Target, bacterial peptide deformylase: MKFEIRISMQRRELVIRNVMLKIIKYPDDFLRKKSEEVKDFKDPQIAKLVSDMLKTMEAEKGIGLAAPQVNSSLRICVVRVDNTAHILINPKIKSFSRKKEVFEEGCLSFPGKFFPVERPVKVKIKAKDLDGRKIKIKAEGLLARVLQHEIDHLDGVLIIDRIVK

Starting design, an 82-residue minibinder: MSEKEKVLKAAREIMEDVLDLKDELKKQGMSKNEVIAVLVFKEDEDGNEYEAEADIVIDEPVRIRLRDENGNEYEFSEDELQ

The two are predicted to dock like this:
Amino acid sequence: MKFEIRISMQRRELVIRNVMLKIIKYPDDFLRKKSEEVKDFKDPQIAKLVSDMLKTMEAEKGIGLAAPQVNSSLRICVVRVDNTAHILINPKIKSFSRKKEVFEEGCLSFPGKFFPVERPVKVKIKAKDLDGRKIKIKAEGLLARVLQHEIDHLDGVLIIDRIVK
Amino acid sequence: MSEKEKVLKAAREIMEDVLDLKDELKKQGMSKNEVIAVLVFKEDEDGNEYEAEADIVIDEPVRIRLRDENGNEYEFSEDELQ
């Protein structure tokens, strides 16, 4: 919804800079809920949610965001790596590499905290785009790690569940 | 009026404007799930300029971060400016 705001002209100006979604922080139980698949891609609320998620991710200087983090139960996540945005609806990991790597992961739902997390270095993912078209992503490195992180959110799995001892 | 008194007066006026905006946003159907970032520019009667930032969330009191023209920074909550 677009807000209409009038600003007093005499010696002051009030400007809405951003409209963002509130990010749910651990230990809120909503982060543990499993997401529901999107079925109606013609629902304009899907595109609106994705647009709002992208704006929120950028404003918070994140590289990934999952819908549960913004109080939505839909199976949607967004990722931006190397200036490329990925919008994934109903994503599913098809395969993982045997080779794994440990990296310090942060999360917008755990502000200021980083944890060592071990993940496969490559993944193959199936998803749908905003038009409901099938997409396939063969990812490695940072992109593979971020995609796995965001898909975990859709299953109620958090980085604290995967901390390496 | 001292510099601190001028800053407090500006902060109160800015807070009033932000709270009025918050009320209007609620009337226009702002969701509890939204954060609205606002910038406020203000000039007082003496020509001093202030810039303030606030994040509006329906269920949270407003806090403003104010900077005067000399670069001094201040933070005020609703309670502090009554």
């Amino acid at each position: 919804m677009k807000f209409e705001i009038r600003i007093s002209m005499q010696r002051r100006e009030l400007v809405i800079r951003n409209v963002m979604l509130k990010i749910i922080k651990y230990p809120d139980d909503f982060l543990r809920k499993k997401s529901e698949e999107v079925k109606d891609f013609k629902d304009p609320q899907i595109a609106k949610l994705v647009s709002d998620m992208l704006k929120t991710m950028e404003a918070e200087k994140g590289i990934g965001l999952a819908a549960p983090q913004v109080n939505s139960s839909l199976r949607i996540c967004v990722v931006r790596v190397d200036n490329t945005a990925h919008i994934l609806i109903n994503p599913k990991i098809k395969s993982f590499s045997r080779k794994k790597e440990v990296f310090e992961e942060g999360c917008l739902s755990f502000p200021g905290k980083f944890f060592p997390v071990e993940r496969p270095v490559k993944v193959k993912i199936k998803a749908k785009d905003l038009d409901g078209r099938k997409i396939k992503i063969k990812a490695e490195g940072l992109l593979a790690r971020v995609l796995q992180h965001e898909i975990d959110h859709l299953d109620g799995v958090l980085i604290i569940d995967r901390i390496v001892k | 009026m001292s510099e601190k008194e001028k800053v407090l007066k500006a902060a109160r006026e800015i807070m009033e404007d932000v709270l009025d905006l918050k009320d209007e946003l609620k009337k226009q159907g702002m969701s509890k799930n939204e954060v609205i970032a606002v910038l406020v520019f203000k000039e007082d009667e003496d020509g001093n300029e202030y810039e303030a930032e606030a994040d509006i969330v329906i269920d949270e009191p407003v806090r403003i971060r104010l900077r005067d023209e000399n670069g001094n920074e201040y933070e005020f909550s609703e309670d502090e400016l009554q």

The site lay mostly near the target's N-terminus. The binder's first strand and the loop before it ran alongside target Arg11 to Lys22, joined to that stretch by backbone hydrogen bonds, while its first helix covered the hydrophobic target residues Phe3, Ile5 and Leu14. All structures and effects described here were computed rather than measured, with each effect resting on how a modelled interface was rated. Each variant was built on, and compared with, the best design up to that point, called the template.

The first variant combined Asn33→Tyr, Val38→Phe and Glu60→Gln. In the binder's loops, Asn33 had hydrogen-bonded to target Asn71 and the backbone of target Lys22, and Glu60 had formed a salt bridge with that lysine. On the first strand, Val38 had rested against target Leu14. The result was a large predicted loss. No reliable binding arrangement emerged, and this variant alone could not separate the three effects.

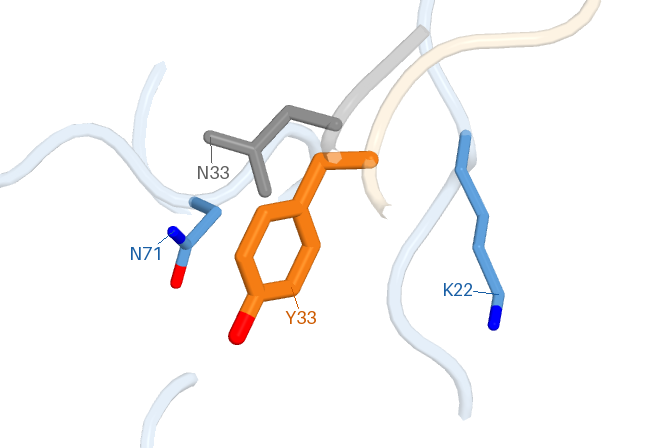
Asn33→Tyr is shown near target Lys22 and Asn71, with the old side chain gray, the new one orange and target residues blue. The close-ups each come from a single predicted structure, whose polar contacts are dashed; the discussion ignores those that don't recur across predictions.

Val35→Tyr changed a first-strand residue that paired with the backbone of target Met20 and lay against target Met20 and Lys22. It was expected to hurt badly, and the binder could not be placed with confidence. A bulky ring may not have fitted where the compact valine had sat.

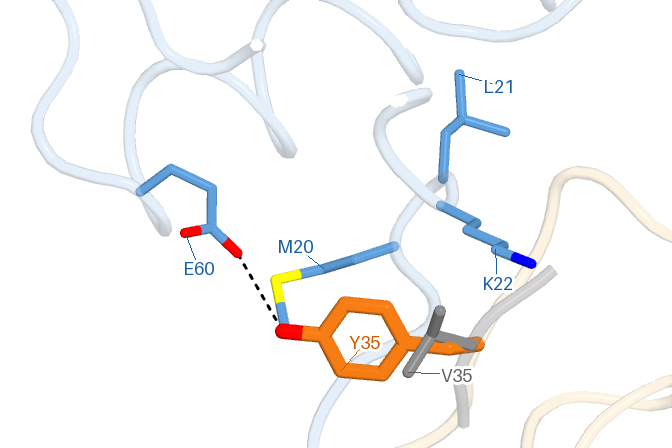
Val35→Tyr is shown with target Met20, Leu21, Lys22 and Glu60.

Further along the strand, Ala37→Ile enlarged a residue that had made only backbone hydrogen bonds, to target Arg17 and Asn18. A predicted loss followed. Isoleucine kept those bonds and leaned on target Asn18, but binder Leu21 and Leu25 lost touch with target Ile5. Branching so near the backbone may have shifted how the binder sat.

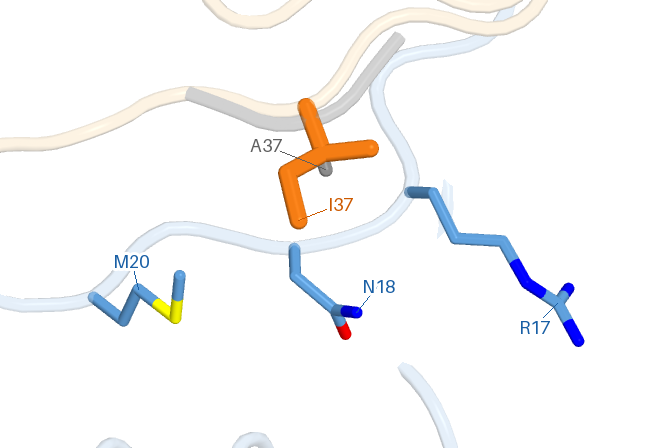
Ala37→Ile appears beside target Arg17, Asn18 and Met20.

Val40→Ile added a carbon to a first-strand side chain that touched target Leu14. The prediction was essentially unchanged, and valine stayed. Isoleucine met the same leucine, apparently with little to gain from its extra reach.

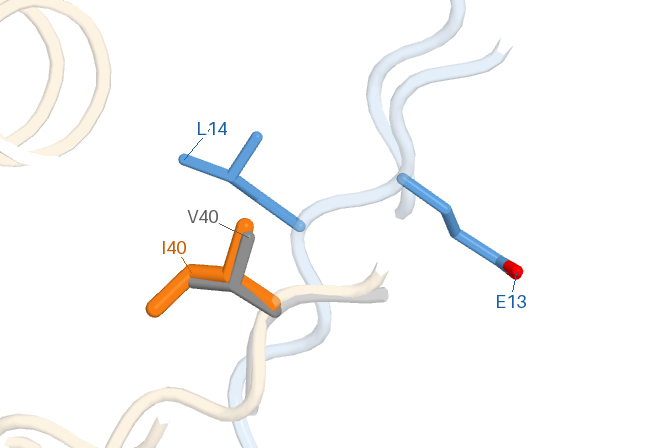
Val40→Ile is drawn with target Glu13 and Leu14.

On the binder's second strand, Glu53→Ala removed an acid that only grazed target Arg17. This was a predicted loss, with no dependable placement of the binder. So faint a contact hardly explained it, though longer-range attraction to the arginine or support of the binder's own sheet might have mattered.

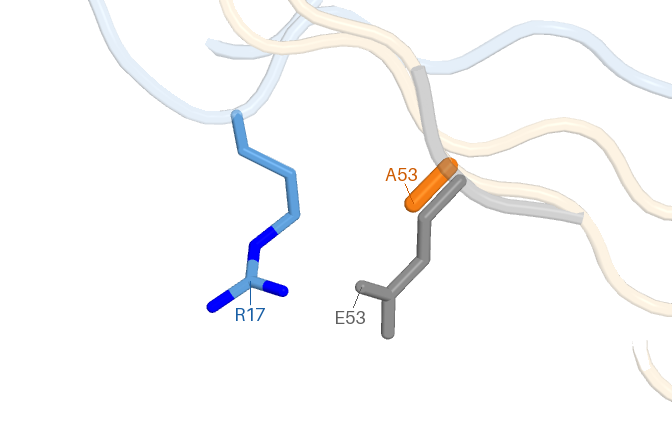
Glu53→Ala is shown near target Arg17.

Ala37→Tyr put an aromatic ring on the residue paired with the backbone of target Arg17 and Asn18. The predicted loss was large, and the complex became uncertain. Taken with the isoleucine result, this suggested that the position accommodated rigid bulk poorly.

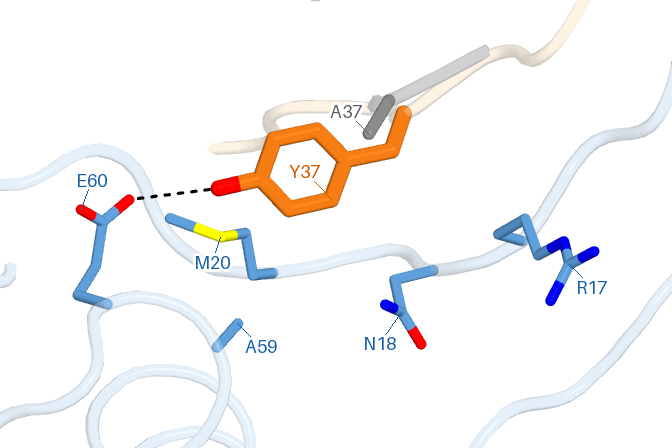
Ala37→Tyr appears among target Arg17, Asn18, Met20, Ala59 and Glu60.

The next variant carried Leu25→Ile, Phe41→Ile and Glu43→Asp. From the helix, Leu25 had touched target Phe3 and Ile5. On the strand, Phe41 and Glu43 had bonded to the backbones of target Glu13 and Arg11, respectively, with Glu43 also lying against that arginine. Together they were expected to hurt. The backbone bonds survived, but Ile25 no longer reached target Ile5. Binder Glu34 exchanged target Phe3 for Val19, and binder Lys42 settled against target Arg12. Poorer coverage of the hydrophobic patch was a plausible cause, although no substitution was isolated.

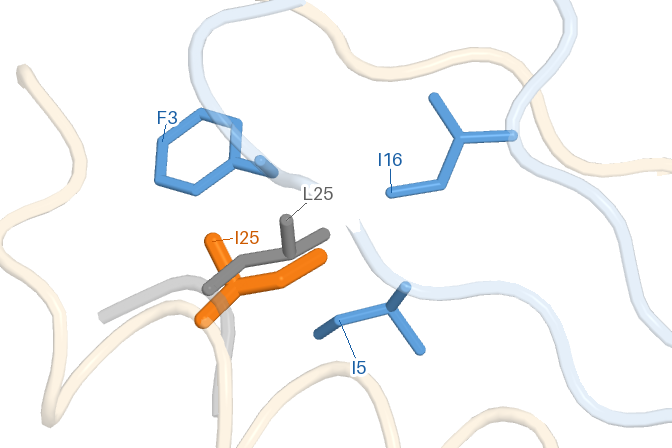
Leu25→Ile is shown with target Phe3, Ile5 and Ile16.

Glu34→Asp, Leu39→Tyr and Phe41→Glu came together on the first strand. Glu34 had contacted target Phe3, Leu39 had paired with target Val15 and touched target Arg17, and Phe41 had paired with target Glu13. The combination brought a large predicted loss and left no trustworthy contacts to inspect. Aspartate and glutamate favor strands less than the residues they replaced, which may have contributed.

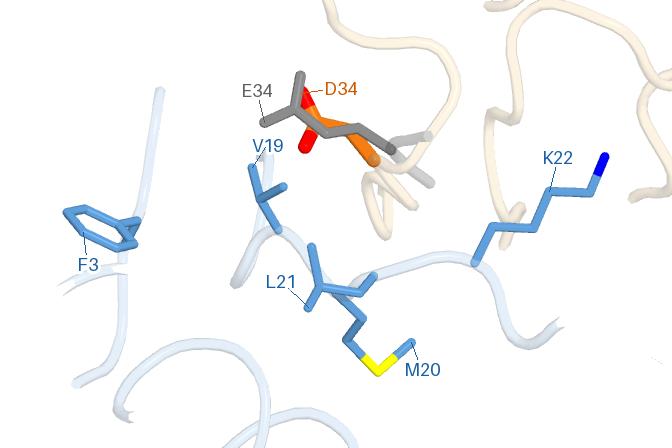
Glu34→Asp is drawn with target Phe3, Val19, Met20, Leu21 and Lys22.

In the helix, Gln28→Phe replaced a polar residue lying against target Phe3. It was expected to hurt considerably, and no convincing complex was found. Two aromatic rings can pack well, but this spot may have lacked the room or the angle for it.

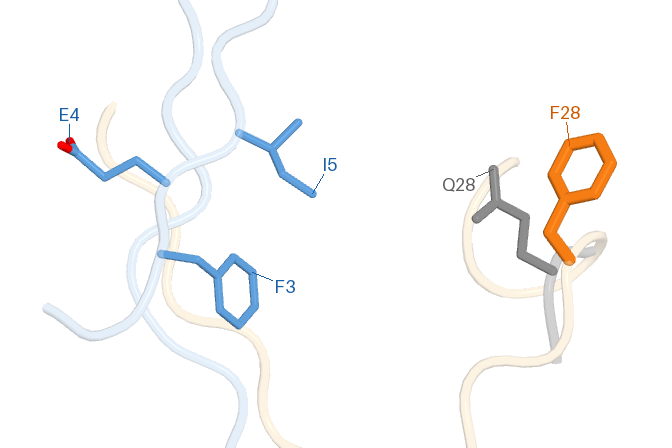
Gln28→Phe appears near target Phe3, Glu4 and Ile5.

Binder Glu60→Gln, now alone, neutralized the loop residue that formed the salt bridge with target Lys22. The outcome was a large predicted loss, with the binder's position unresolved. Since glutamine is nearly the size of glutamate, the missing charge was the likely cause. This substitution could also have been enough to account for the first variant's result.

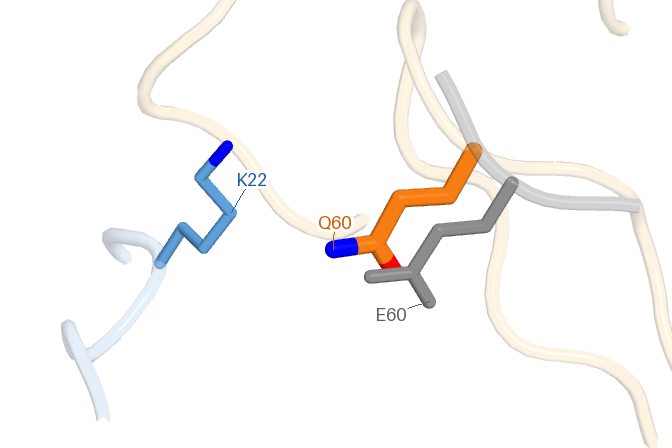
Binder Glu60→Gln is shown beside target Lys22.

Still on the starting design, Leu21→Ala was paired with Ala37→Gln. The helix leucine had touched target Ile5 and Leu14, while Ala37 had offered only its backbone to target Arg17 and Asn18. The pair gave a predicted gain and became the template. Gln37 added hydrogen bonds to both its partners and packed against target Asn18, and Ala21 kept the leucine's neighbors. Binder Asp17 now reached target Ile7, and binder Val38 reached target Ile16. A flexible polar side chain may have suited position 37, or alanine may have let the helix settle closer, but the contributions were not separated.

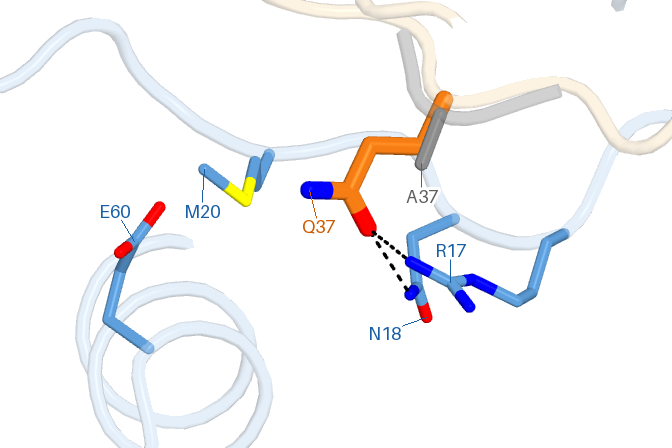
Ala37→Gln is drawn with target Arg17, Asn18, Met20 and Glu60.

Gln37→Arg then exchanged that glutamine, with its hydrogen bonds to target Arg17 and Asn18, for a longer, positive side chain. This was expected to help, and it was carried forward. Arginine kept the backbone pairing, lay along target Asn18 and Met20, hydrogen-bonded to the backbone of target Ala59 and formed a salt bridge with target Glu60. Its slender stem probably delivered a charge where isoleucine and tyrosine had mainly added bulk. That seemingly outweighed the new proximity of two acids, binder Asp55 and target Glu60.

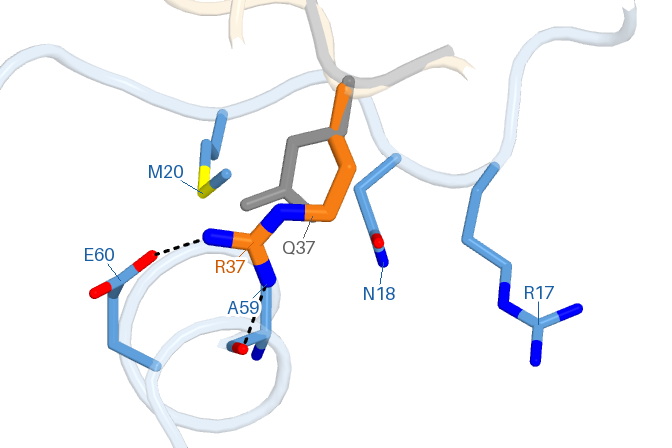
Gln37→Arg appears among target Arg17, Asn18, Met20, Ala59 and Glu60.

Glu34→Gln and Arg37→Asp neutralized a residue then touching target Met1 and Phe3, and reversed the charge facing target Glu60. The variant showed a predicted loss and was set aside. Gln34 touched only target Phe3. Asp37 found a salt bridge with target Arg17 and a hydrogen bond to target Asn18, but did not reach target Met20, Ala59 or Glu60. The new bonds probably did not repay those surrendered, though Gln34 may have shared responsibility.

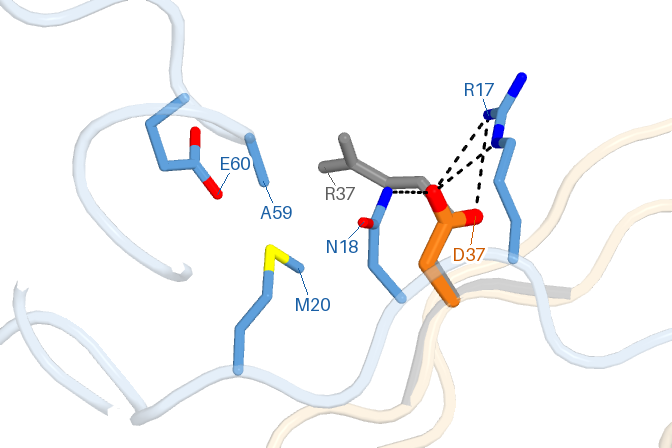
Arg37→Asp is shown with target Arg17, Asn18, Met20, Ala59 and Glu60.

Another variant joined Ile36→Val, Glu45→Arg and Glu60→Gln. On the strand, Ile36 had nestled among target Phe3, Ile16 and Val19. In the binder's loops, Glu45 had no consistent partner and Glu60 held target Lys22. A large predicted loss resulted, without a reliable model of the complex. Removing the salt bridge was the leading suspect, given its earlier effect alone.

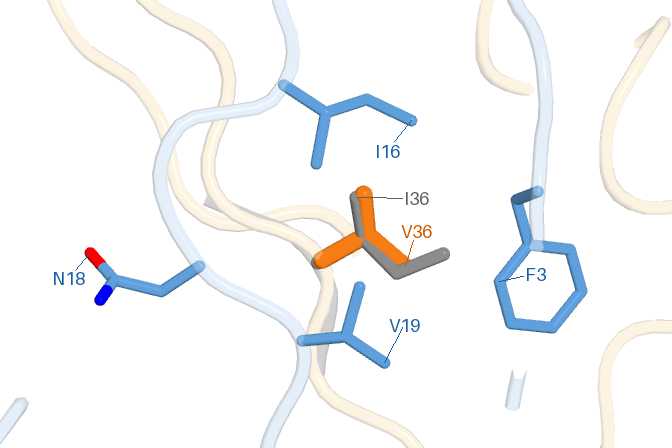
Ile36→Val, overlaid on the earlier design's pose, is drawn with target Phe3, Ile16, Asn18 and Val19.

Ile36→Val returned with Leu39→Val and Lys42→Met, all on the first strand. Ile36 had occupied the same hydrophobic cluster, Leu39 had engaged target Val15 and Arg17, and Lys42 had sat near the like charge of target Arg12. This set produced a predicted gain and became the template. Both valines kept their predecessors' contacts, and Met42 lay against target Arg12. Salt bridges appeared from binder Glu13 to target Arg12 and from binder Glu51 to target Arg17. Binder Asn33 regained its hydrogen bond to target Asn71, while binder Glu43 stopped packing against target Arg11. Relief of charge repulsion was a reasonable explanation, but Met42 was never tested alone.

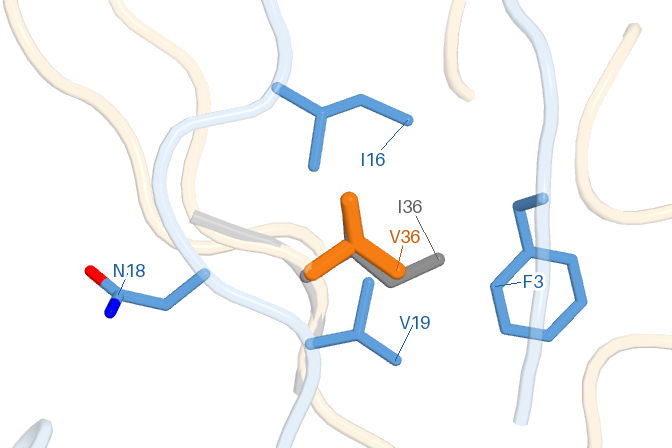
Ile36→Val appears beside target Phe3, Ile16, Asn18 and Val19.

Val40→Ile was tried on this template, where the valine still touched target Leu14. The prediction barely moved, so valine was retained. Isoleucine again found no additional partner.

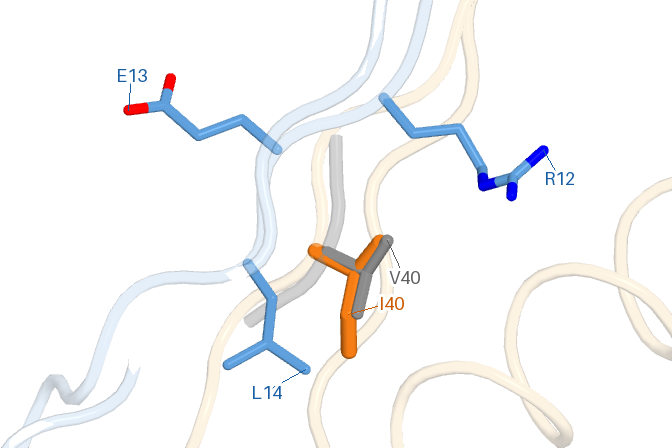
Val40→Ile is shown with target Arg12, Glu13 and Leu14.

The best design overall carried Leu21→Ala, Ile36→Val, Ala37→Arg, Leu39→Val and Lys42→Met. It represented a large predicted gain over the start, with a confidently modelled interface.

Final design: MSEKEKVLKAAREIMEDVLDAKDELKKQGMSKNEVVRVVVFMEDEDGNEYEAEADIVIDEPVRIRLRDENGNEYEFSEDELQ

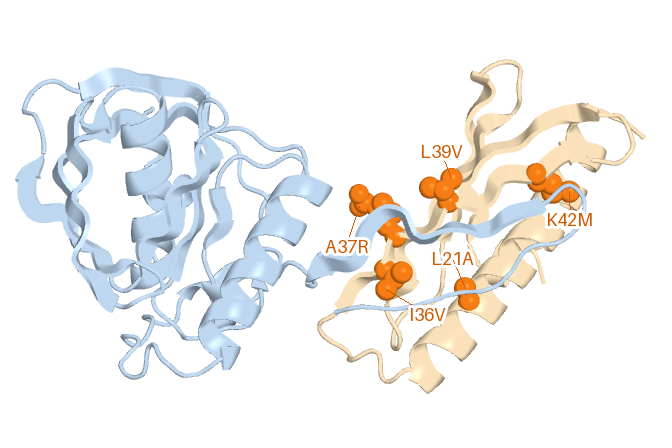
The whole final complex is shown with the target pale blue, the binder pale orange and side chains that differ from the start as orange spheres.

Against this target, the predictions favored a binder whose residues 33 to 43 paired with the target's backbone, with compact hydrophobic side chains at 35, 36, 38, 39 and 40, where the last accepted valine or isoleucine. On the helix, Ala21 and Leu25 covered target Phe3, Ile5 and Leu14. The clearest preferences were for complementary charges: an acid at binder 60 for target Lys22, a long arginine at 37 for target Glu60, and glutamate at 53 near target Arg17. Less certainly, they favored a neutral side chain at 42 beside target Arg12. They argued against removing those two acids, placing isoleucine at 37, or introducing aromatic rings at 28, 35 or 37.